The starting design is an 87-residue minibinder that lays its third and fourth helices against a mostly helical patch of its target, a reactive intermediate/imine deaminase from Gammaproteobacteria.

Target sequence: MLASFYVNAVQSSEQKVLPVNLGSYTEGEVSFLNTQQGDMTLPFSEGVKVGGTVYLSGQIGFNPETKTLVKGGIVAEAQSTLLGIKGSLGRMGYEMKDVVKCTVMLTDIEDFSAFNQVYKQHFSSPYPARSTMAVKGLALGASIEIECIAAK

Starting binder sequence: VDDEDEIEELAQEVLSLLKNGELEKYLMDKGMSKEAAEAFVQLIRLYKDDEEDLTILIKTIRSLMENGGGGSFNSDDEDEEARARRR

Structure prediction before any mutation:
Amino acid sequence: MLASFYVNAVQSSEQKVLPVNLGSYTEGEVSFLNTQQGDMTLPFSEGVKVGGTVYLSGQIGFNPETKTLVKGGIVAEAQSTLLGIKGSLGRMGYEMKDVVKCTVMLTDIEDFSAFNQVYKQHFSSPYPARSTMAVKGLALGASIEIECIAAK
Amino acid sequence: VDDEDEIEELAQEVLSLLKNGELEKYLMDKGMSKEAAEAFVQLIRLYKDDEEDLTILIKTIRSLMENGGGGSFNSDDEDEEARARRR
């Protein structure tokens, strides 16, 4: 049973390809997936794959370069979140068309219409199942968090 | 057909403005708030190398410019969508 993935590339120049230790673990039909550097220190997996189904952790509008939330309000945050989900799925071998369910958490229900306009840019018929709700607050003061499940 | 050409033309303009450091001002001149313009500059820079991602962002920017530069969306839209989803 493999507890982690290890990538090591030797370059002849000063540029090194650092090992990408994804920290993924597989036991039977279950894989606990972490596809980005530093994810091993968090108390949750980026996603968990069970057979052909992957369950992603909820994501917020995080800028991976600055390690902070994207500013600019609900439209920018929703775009960053959905593009981040697409990136995670792609690294796990899935596409947005494989998404079957999303749960959307807003800190202000008045953001629903603005969020929905962004959402429609990322999905097309047949749409995933969806629940959308307002919550009191989200990590790091985010305006939106989205959790998706993909299957194929 | 003409819509796809319009999106491609806007994408080329946006990428040129990004390279020249003028994209934020351009978006603000088209009505975006400063915070929204800054956010979309960062999103374009992060995702421009994937054509599908860039297309999504360009369509969003166009929609925001048509709706007054990132202002609030119509609440009637929200009510209609909520009714369509009620079980």
């Amino acid at each position: 049973m493999l507890a982690s993935f290890y990538v090591n590339a030797v370059q002849s120049s000063e540029q090194k390809v650092l090992p990408v230790n994804l920290g993924s673990y597989t036991e039977g039909e279950v894989s606990f997936l972490n596809t980005q550097q530093g994810d091993m220190t968090l108390p949750f997996s980026e996603g968990v794959k069970v057979g052909g189904t992957v369950y992603l952790s909820g994501q917020i509008g995080f800028n991976p370069e600055t390690k902070t939330l994207v500013k600019g309000g609900i439209v920018a945050e929703a775009q960053s979140t959905l593009l981040g989900i697409k990136g995670s799925l792609g690294r796990m071998g899935y596409e947005m068309k494989d998404v079957v369910k999303c749960t959307v958490m807003l800190t202000d229900i008045e953001d629903f219409s603005a969020f929905n306009q962004v959402y429609k840019q990322h999905f097309s018929s047949p749409y995933p199942a969806r629940s959308t709700m307002a919550v009191k607050g989200l990590a790091l003061g985010a305006s939106i968090e989205i959790e998706c499940i993909a299957a194929k | 057909v003409d819509d796809e050409d319009e999106i491609e033309e806007l994408a080329q303009e946006v990428l040129s403005l990004l390279k020249n450091g003028e994209l934020e001002k351009y978006l603000m001149d088209k009505g975006m708030s400063k915070e929204a313009a800054e956010a979309f500059v960062q999103l374009i820079r992060l995702y421009k190398d994937d054509e599908e991602d860039l297309t999504i962002l360009i369509k969003t920017i166009r929609s925001l410019m048509e709706n007054g530069g990132g202002g609030s969306f119509n609440s009637d839209d929200e009510d209609e969508e909520a009714r369509a989803r009620r079980r």

The binder's Phe40, Leu43, Tyr47, Leu57 and Leu64 cover the stretch from the target's Val75 to Leu83. Acidic binder residues pair with target Lys86, and the binder's tail reaches the target helix bearing Phe112 and Gln117. All structures and binding effects described here are computed rather than measured. Each variant changes the binder and is compared with the current lead, initially the starting design.

The predicted affinity conferred by proline in place of Ile56 trails far behind that of the current lead. Ile56 rests against target His122 from within the fourth helix, and the variant has no reliable docked position. Proline lacks a backbone amide hydrogen, so it probably distorts the helix as well as removing that contact.

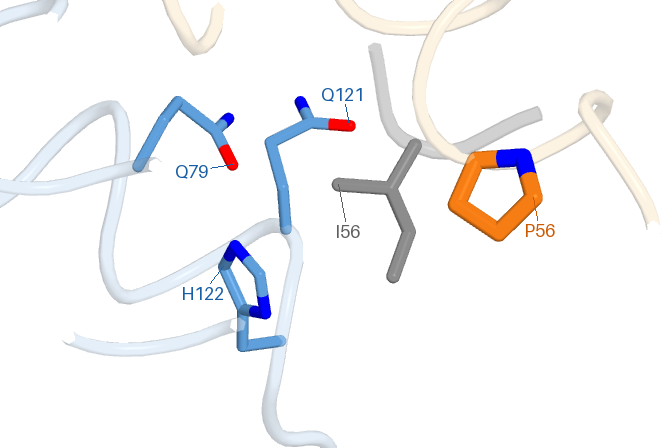
Proline in place of Ile56, overlaid on the earlier pose near target Gln79, Gln121 and His122, with the old side chain gray, the new one orange and target residues blue. Only one of the repeated predictions is pictured each time, with dashes for its possible hydrogen bonds; the text follows the consensus of the predictions, so the two can differ.

Should the binder carry phenylalanine in place of Tyr47 and leucine in place of Thr60, its affinity is expected to fall steeply. In the lead, Tyr47 lies on target Leu83 and Thr60 hydrogen-bonds to target Gln79. Both changes remove a hydroxyl, but the variant cannot be placed with confidence, and this pairing cannot apportion the blame.

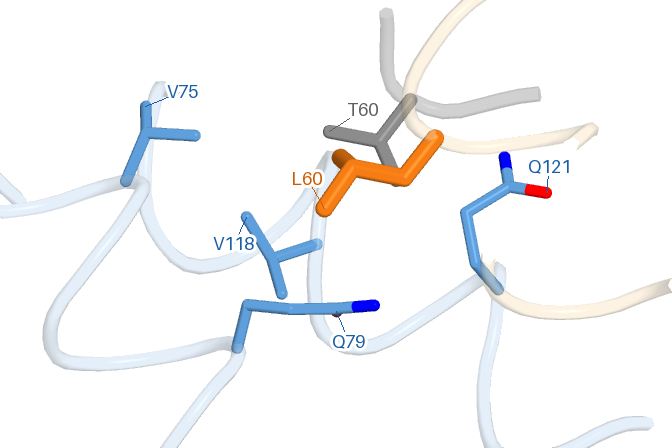
Leucine in place of Thr60, with target Val75, Gln79, Val118 and Gln121.

Phenylalanine in place of Glu35 and isoleucine in place of Tyr47, applied together, yield a much looser binder in the prediction. Glu35, on the third helix, only grazes target Lys71 and Gly72, while Tyr47 covers target Leu83. No dependable pose emerges. Losing either the acid or the tyrosine ring could be responsible.

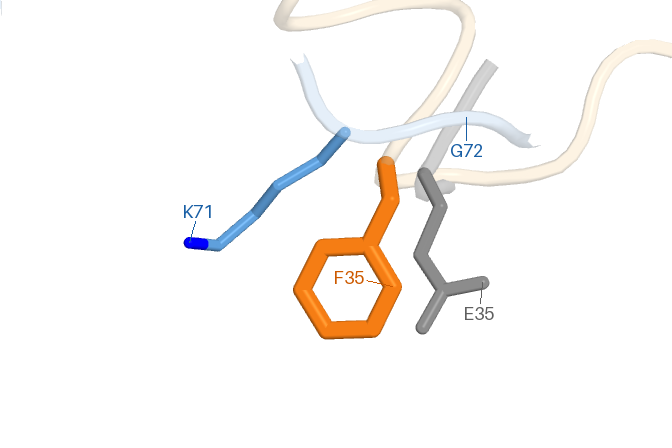
Phenylalanine in place of Glu35, with target Lys71 and Gly72.

The variant with lysine in place of Ser75 looks, as modelled, like neither a better nor a worse binder than the current lead. The serine, in the fifth helix, has no lasting contact. The longer lysine reaches target Ser113, but this peripheral touch seems to add little.

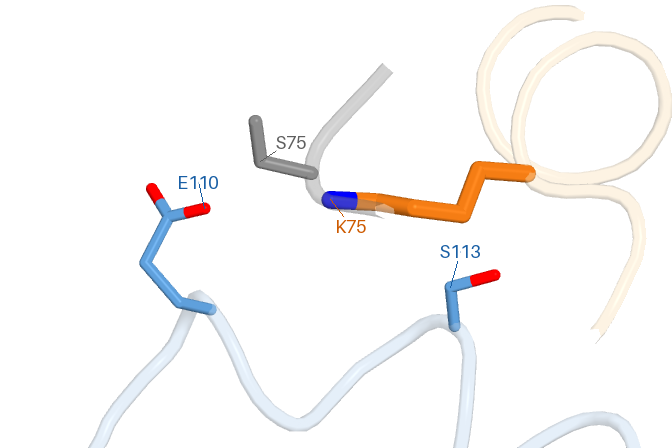
Lysine in place of Ser75 near target Glu110 and Ser113, with the old binder overlaid on the new pose.

With phenylalanine in place of Tyr47 evaluated alone, the result is a far looser predicted binder than the current lead. The ring still meets target Leu83 and adds target Ser80, while binder Leu43 picks up target Gln79. These contacts do not explain the drop. The tyrosine hydroxyl appears to matter despite having no evident partner, and its removal could suffice to explain the earlier pairing with leucine at 60.

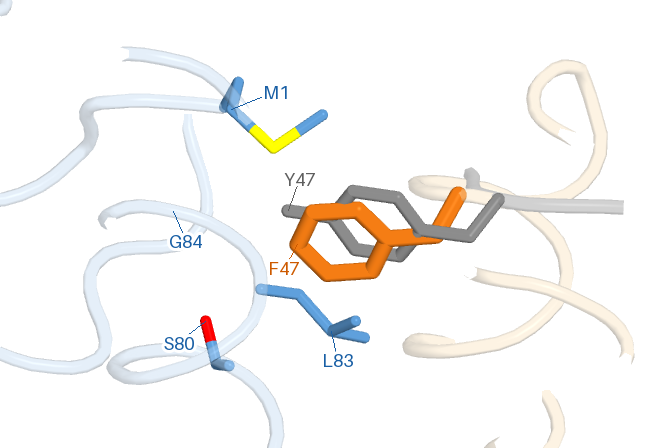
Phenylalanine in place of Tyr47, with target Met1, Ser80, Leu83 and Gly84.

The binder with phenylalanine in place of Leu43 is predicted to bind more avidly than the current lead. From the third helix, the ring keeps leucine's contacts with target Ala76 and Ser80 and adds target Gln79, plausibly covering this run of mostly small side chains more fully. The pose shifts: binder Glu35 meets target Lys71, Ile56 meets target Lys86, and Thr60 meets target Val118. Thr60 gives up its hydrogen bond to target Gln79, Asp50 its salt bridge to target Lys86, and Phe40 its contact with target Ala76. This variant becomes the lead.

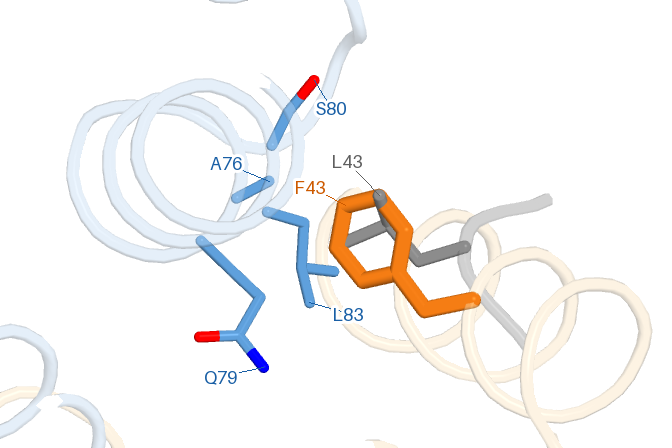
Phenylalanine in place of Leu43, with target Ala76, Gln79, Ser80 and Leu83.

The computed affinity conferred by asparagine in place of Thr60 falls far short of the current lead's. Thr60 now sits against target Val118 and Gln121, and with asparagine the binder finds no convincing pose. A more polar amide, lacking threonine's methyl group, may fit this partly nonpolar spot poorly.

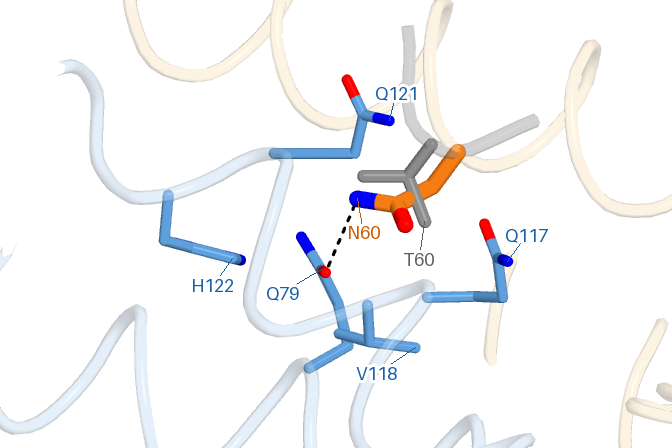
Asparagine in place of Thr60, with target Gln79, Gln117, Val118, Gln121 and His122.

Should the binder carry tryptophan in place of Tyr47, its predicted affinity drops sharply. The larger ring retains target Leu83 and reaches target Pro64, so lost contact is not the explanation. Like phenylalanine, it lacks the hydroxyl, which suggests a need for tyrosine specifically.

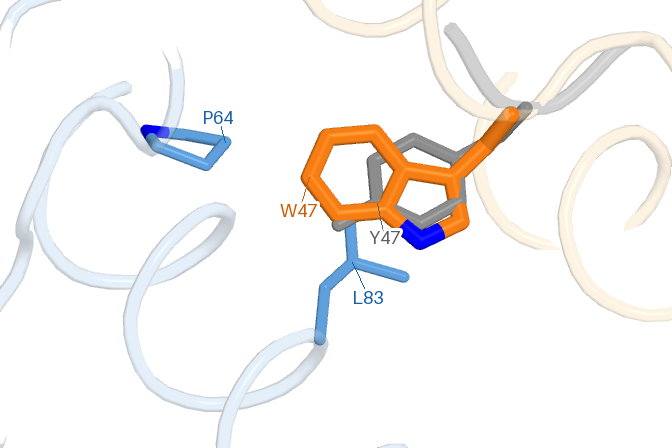
Tryptophan in place of Tyr47, with target Pro64 and Leu83.

Serine in place of Glu80 yields a binder computed to be about equivalent to the current lead. The glutamate, in the fifth helix, leans on target Phe112 and forms a salt bridge with target Arg130. Serine does neither, so both interactions appear dispensable.

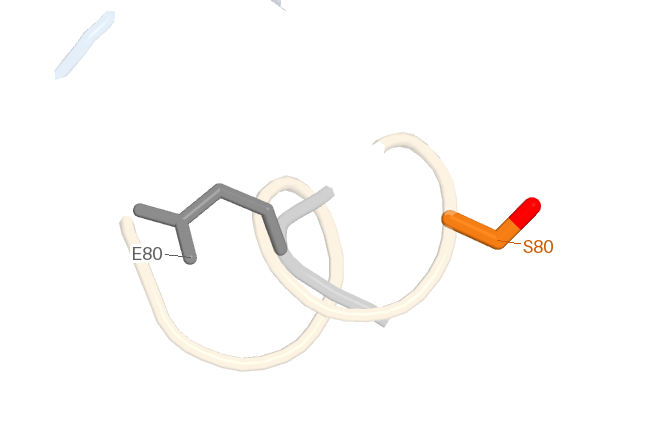
Serine in place of Glu80, with the old binder overlaid on the new pose and no target residue close enough to draw.

The variant with leucine in place of Glu80 and methionine in place of Glu81 looks about level with the current lead in the prediction. Leu80 keeps target Phe112 but loses the salt bridge. Met81 lies against target Ile109 and Phe112, where glutamate only brushed the latter. Hydrophobic contact from the tail brings no evident net benefit.

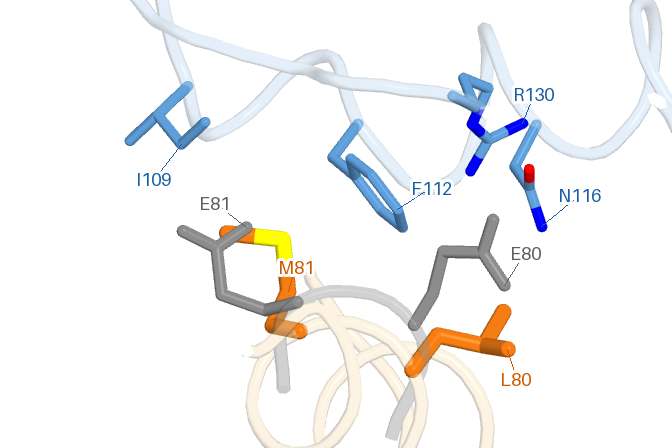
Leucine in place of Glu80 and methionine in place of Glu81, with target Ile109, Phe112, Asn116 and Arg130.

Next comes tryptophan in place of Ile56, and the modelled result is a much looser binder than the current lead. Isoleucine nestles among target Lys86, Gln121 and His122, whereas tryptophan loses Gln121. Binder Asp50 and Thr60 regain their original polar bonds and Asp53 settles against target Lys86, without rescuing the variant. Taken with the proline result, this suggests a site that wants a medium-sized side chain on a regular helix.

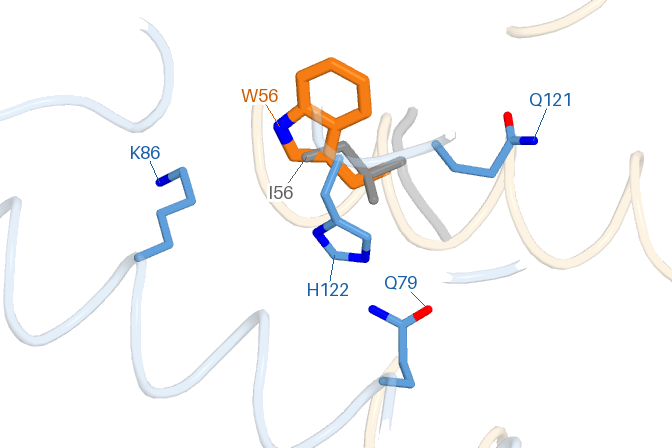
Tryptophan in place of Ile56, with target Gln79, Lys86, Gln121 and His122.

The binder with leucine in place of Ala36 is expected to bind more avidly than the current lead. Alanine, on the third helix, scarcely reaches target Gly72 and Val75. Leucine sits against target Val75 and Ala76, probably filling a gap over nonpolar surface. Binder Ser63 also gains a backbone hydrogen bond with target Gln117, while Thr60 leaves target Val118. The change is carried forward.

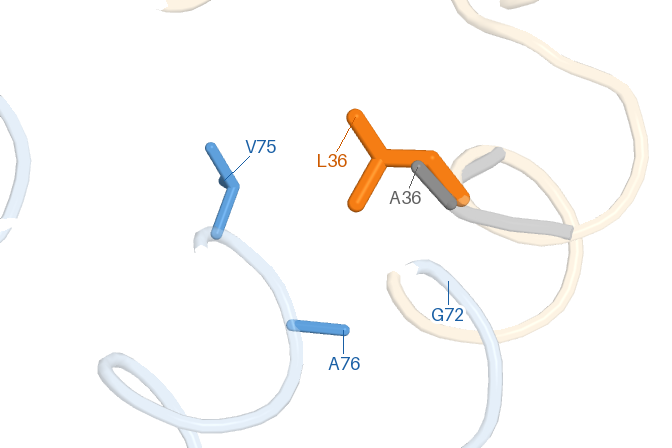
Leucine in place of Ala36, with target Gly72, Val75 and Ala76.

The predicted affinity conferred by aspartate in place of Ser72 roughly equals that of the current lead. Neither residue at this loop position engages the target consistently, so the added charge presumably has nothing to act on.

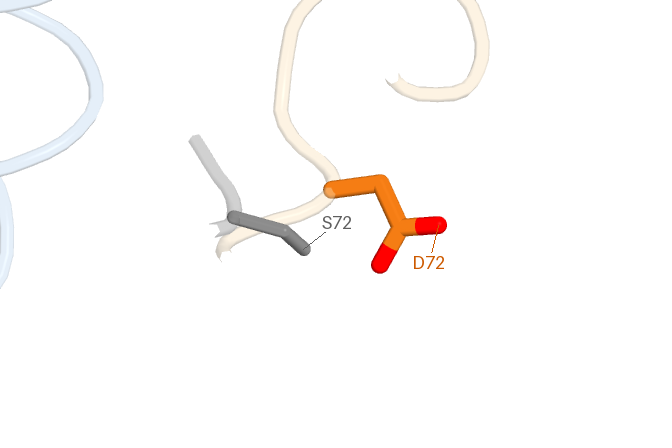
Aspartate in place of Ser72, with no target residue in drawing range.

Should the binder carry glutamine in place of Val1 and isoleucine in place of Leu57, its affinity is predicted to rise. Position 1 makes no stable contact either way. At 57, in the fourth helix, contact moves from target Gln79 to target Leu83, a natural hydrophobic partner for isoleucine. That is the likelier source of the gain, but neither change is tested alone. Both enter the lead.

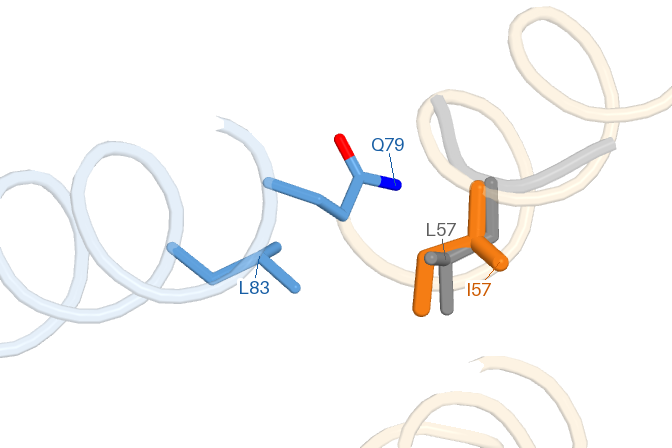
Isoleucine in place of Leu57, with target Gln79 and Leu83.

Phenylalanine in place of Leu54 yields a binder modelled as on a par with the current lead. Although position 54 belongs to the fourth helix, neither side chain holds a contact with the target, which likely leaves the extra bulk unused.

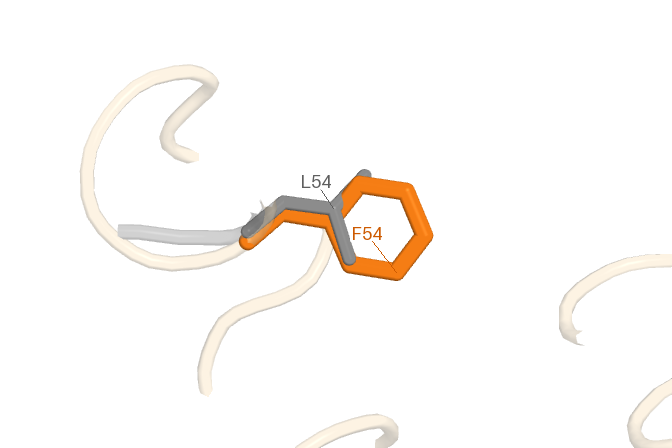
Phenylalanine in place of Leu54, with no target residue near enough to show.

The variant with arginine in place of Leu46 and glycine in place of Asp53 looks neither better nor worse than the current lead by predicted affinity. Leu46 touches target Pro64 and Glu65, and arginine keeps only Pro64, forming no salt bridge. Glycine gives up Asp53's salt bridge to target Lys86, but binder Asp50 pairs with that lysine instead, which may compensate. Binder Lys59 also meets target Gln121.

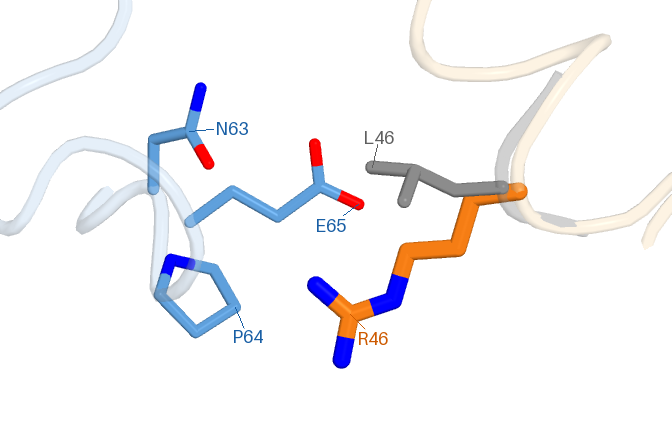
Arginine in place of Leu46, with target Asn63, Pro64 and Glu65.

With leucine in place of Glu81 under evaluation, the binder is computed to be about as tight as the current lead. In this pose neither residue stays in touch with the target, consistent with the other neutral changes in the tail.

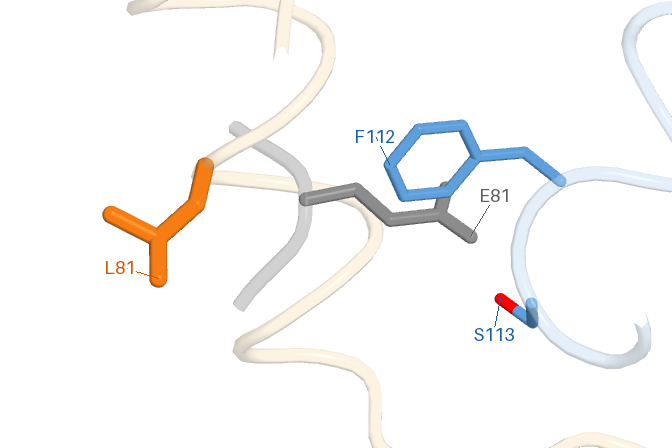
Leucine in place of Glu81, with target Phe112 and Ser113.

The binder with isoleucine in place of Leu64 is predicted to bind about as avidly as the current lead. Leucine, late in the fourth helix, rests on target Val75, while isoleucine only skims it. This contact seems to tolerate some loosening.

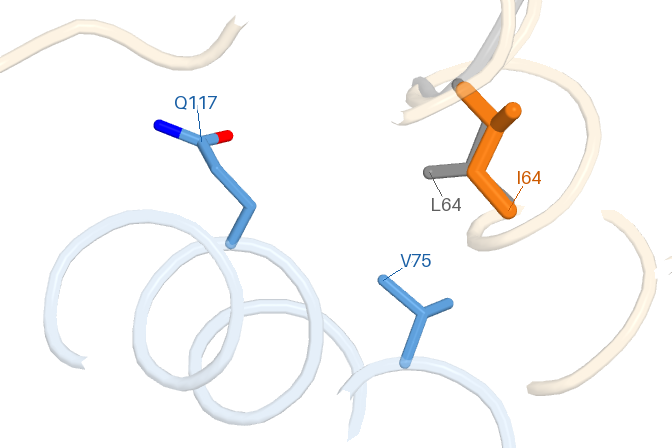
Isoleucine in place of Leu64, with target Val75 and Gln117.

The best design overall carries glutamine in place of Val1, leucine in place of Ala36, phenylalanine in place of Leu43 and isoleucine in place of Leu57. Its interface is modelled with confidence, and its predicted binding far exceeds that of the starting design.

Final binder sequence: QDDEDEIEELAQEVLSLLKNGELEKYLMDKGMSKELAEAFVQFIRLYKDDEEDLTIIIKTIRSLMENGGGGSFNSDDEDEEARARRR

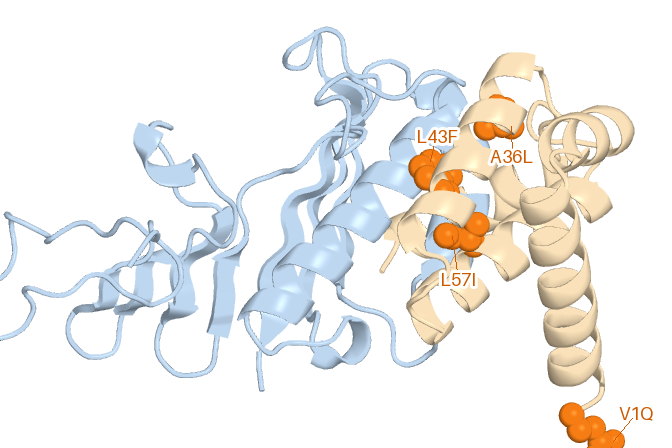
The final complex, with the target pale blue, the binder pale orange and side chains that differ from the start as orange spheres.

For this target, the predictions favor close hydrophobic coverage of its Val75, Ala76, Gln79, Ser80 and Leu83. On the binder, that means leucine at 36 and phenylalanine at 43, alongside the untested Phe40, and probably isoleucine at 57. They also favor keeping Tyr47 over target Leu83, Ile56 against target Lys86 and His122, and Thr60 by target Gln79. Acidic binder residues pair with target Lys86 throughout, though the particular partner seems negotiable.

The changes to avoid, by these predictions, are other aromatic rings at 47, proline or tryptophan at 56, and asparagine at 60. Those tried at 54, 64, 72, 75, 80 and 81 make little difference. Extra contact alone is no guide: added bulk is favored at 36 and 43, disfavored at 47 and 56, and unrewarded in the tail.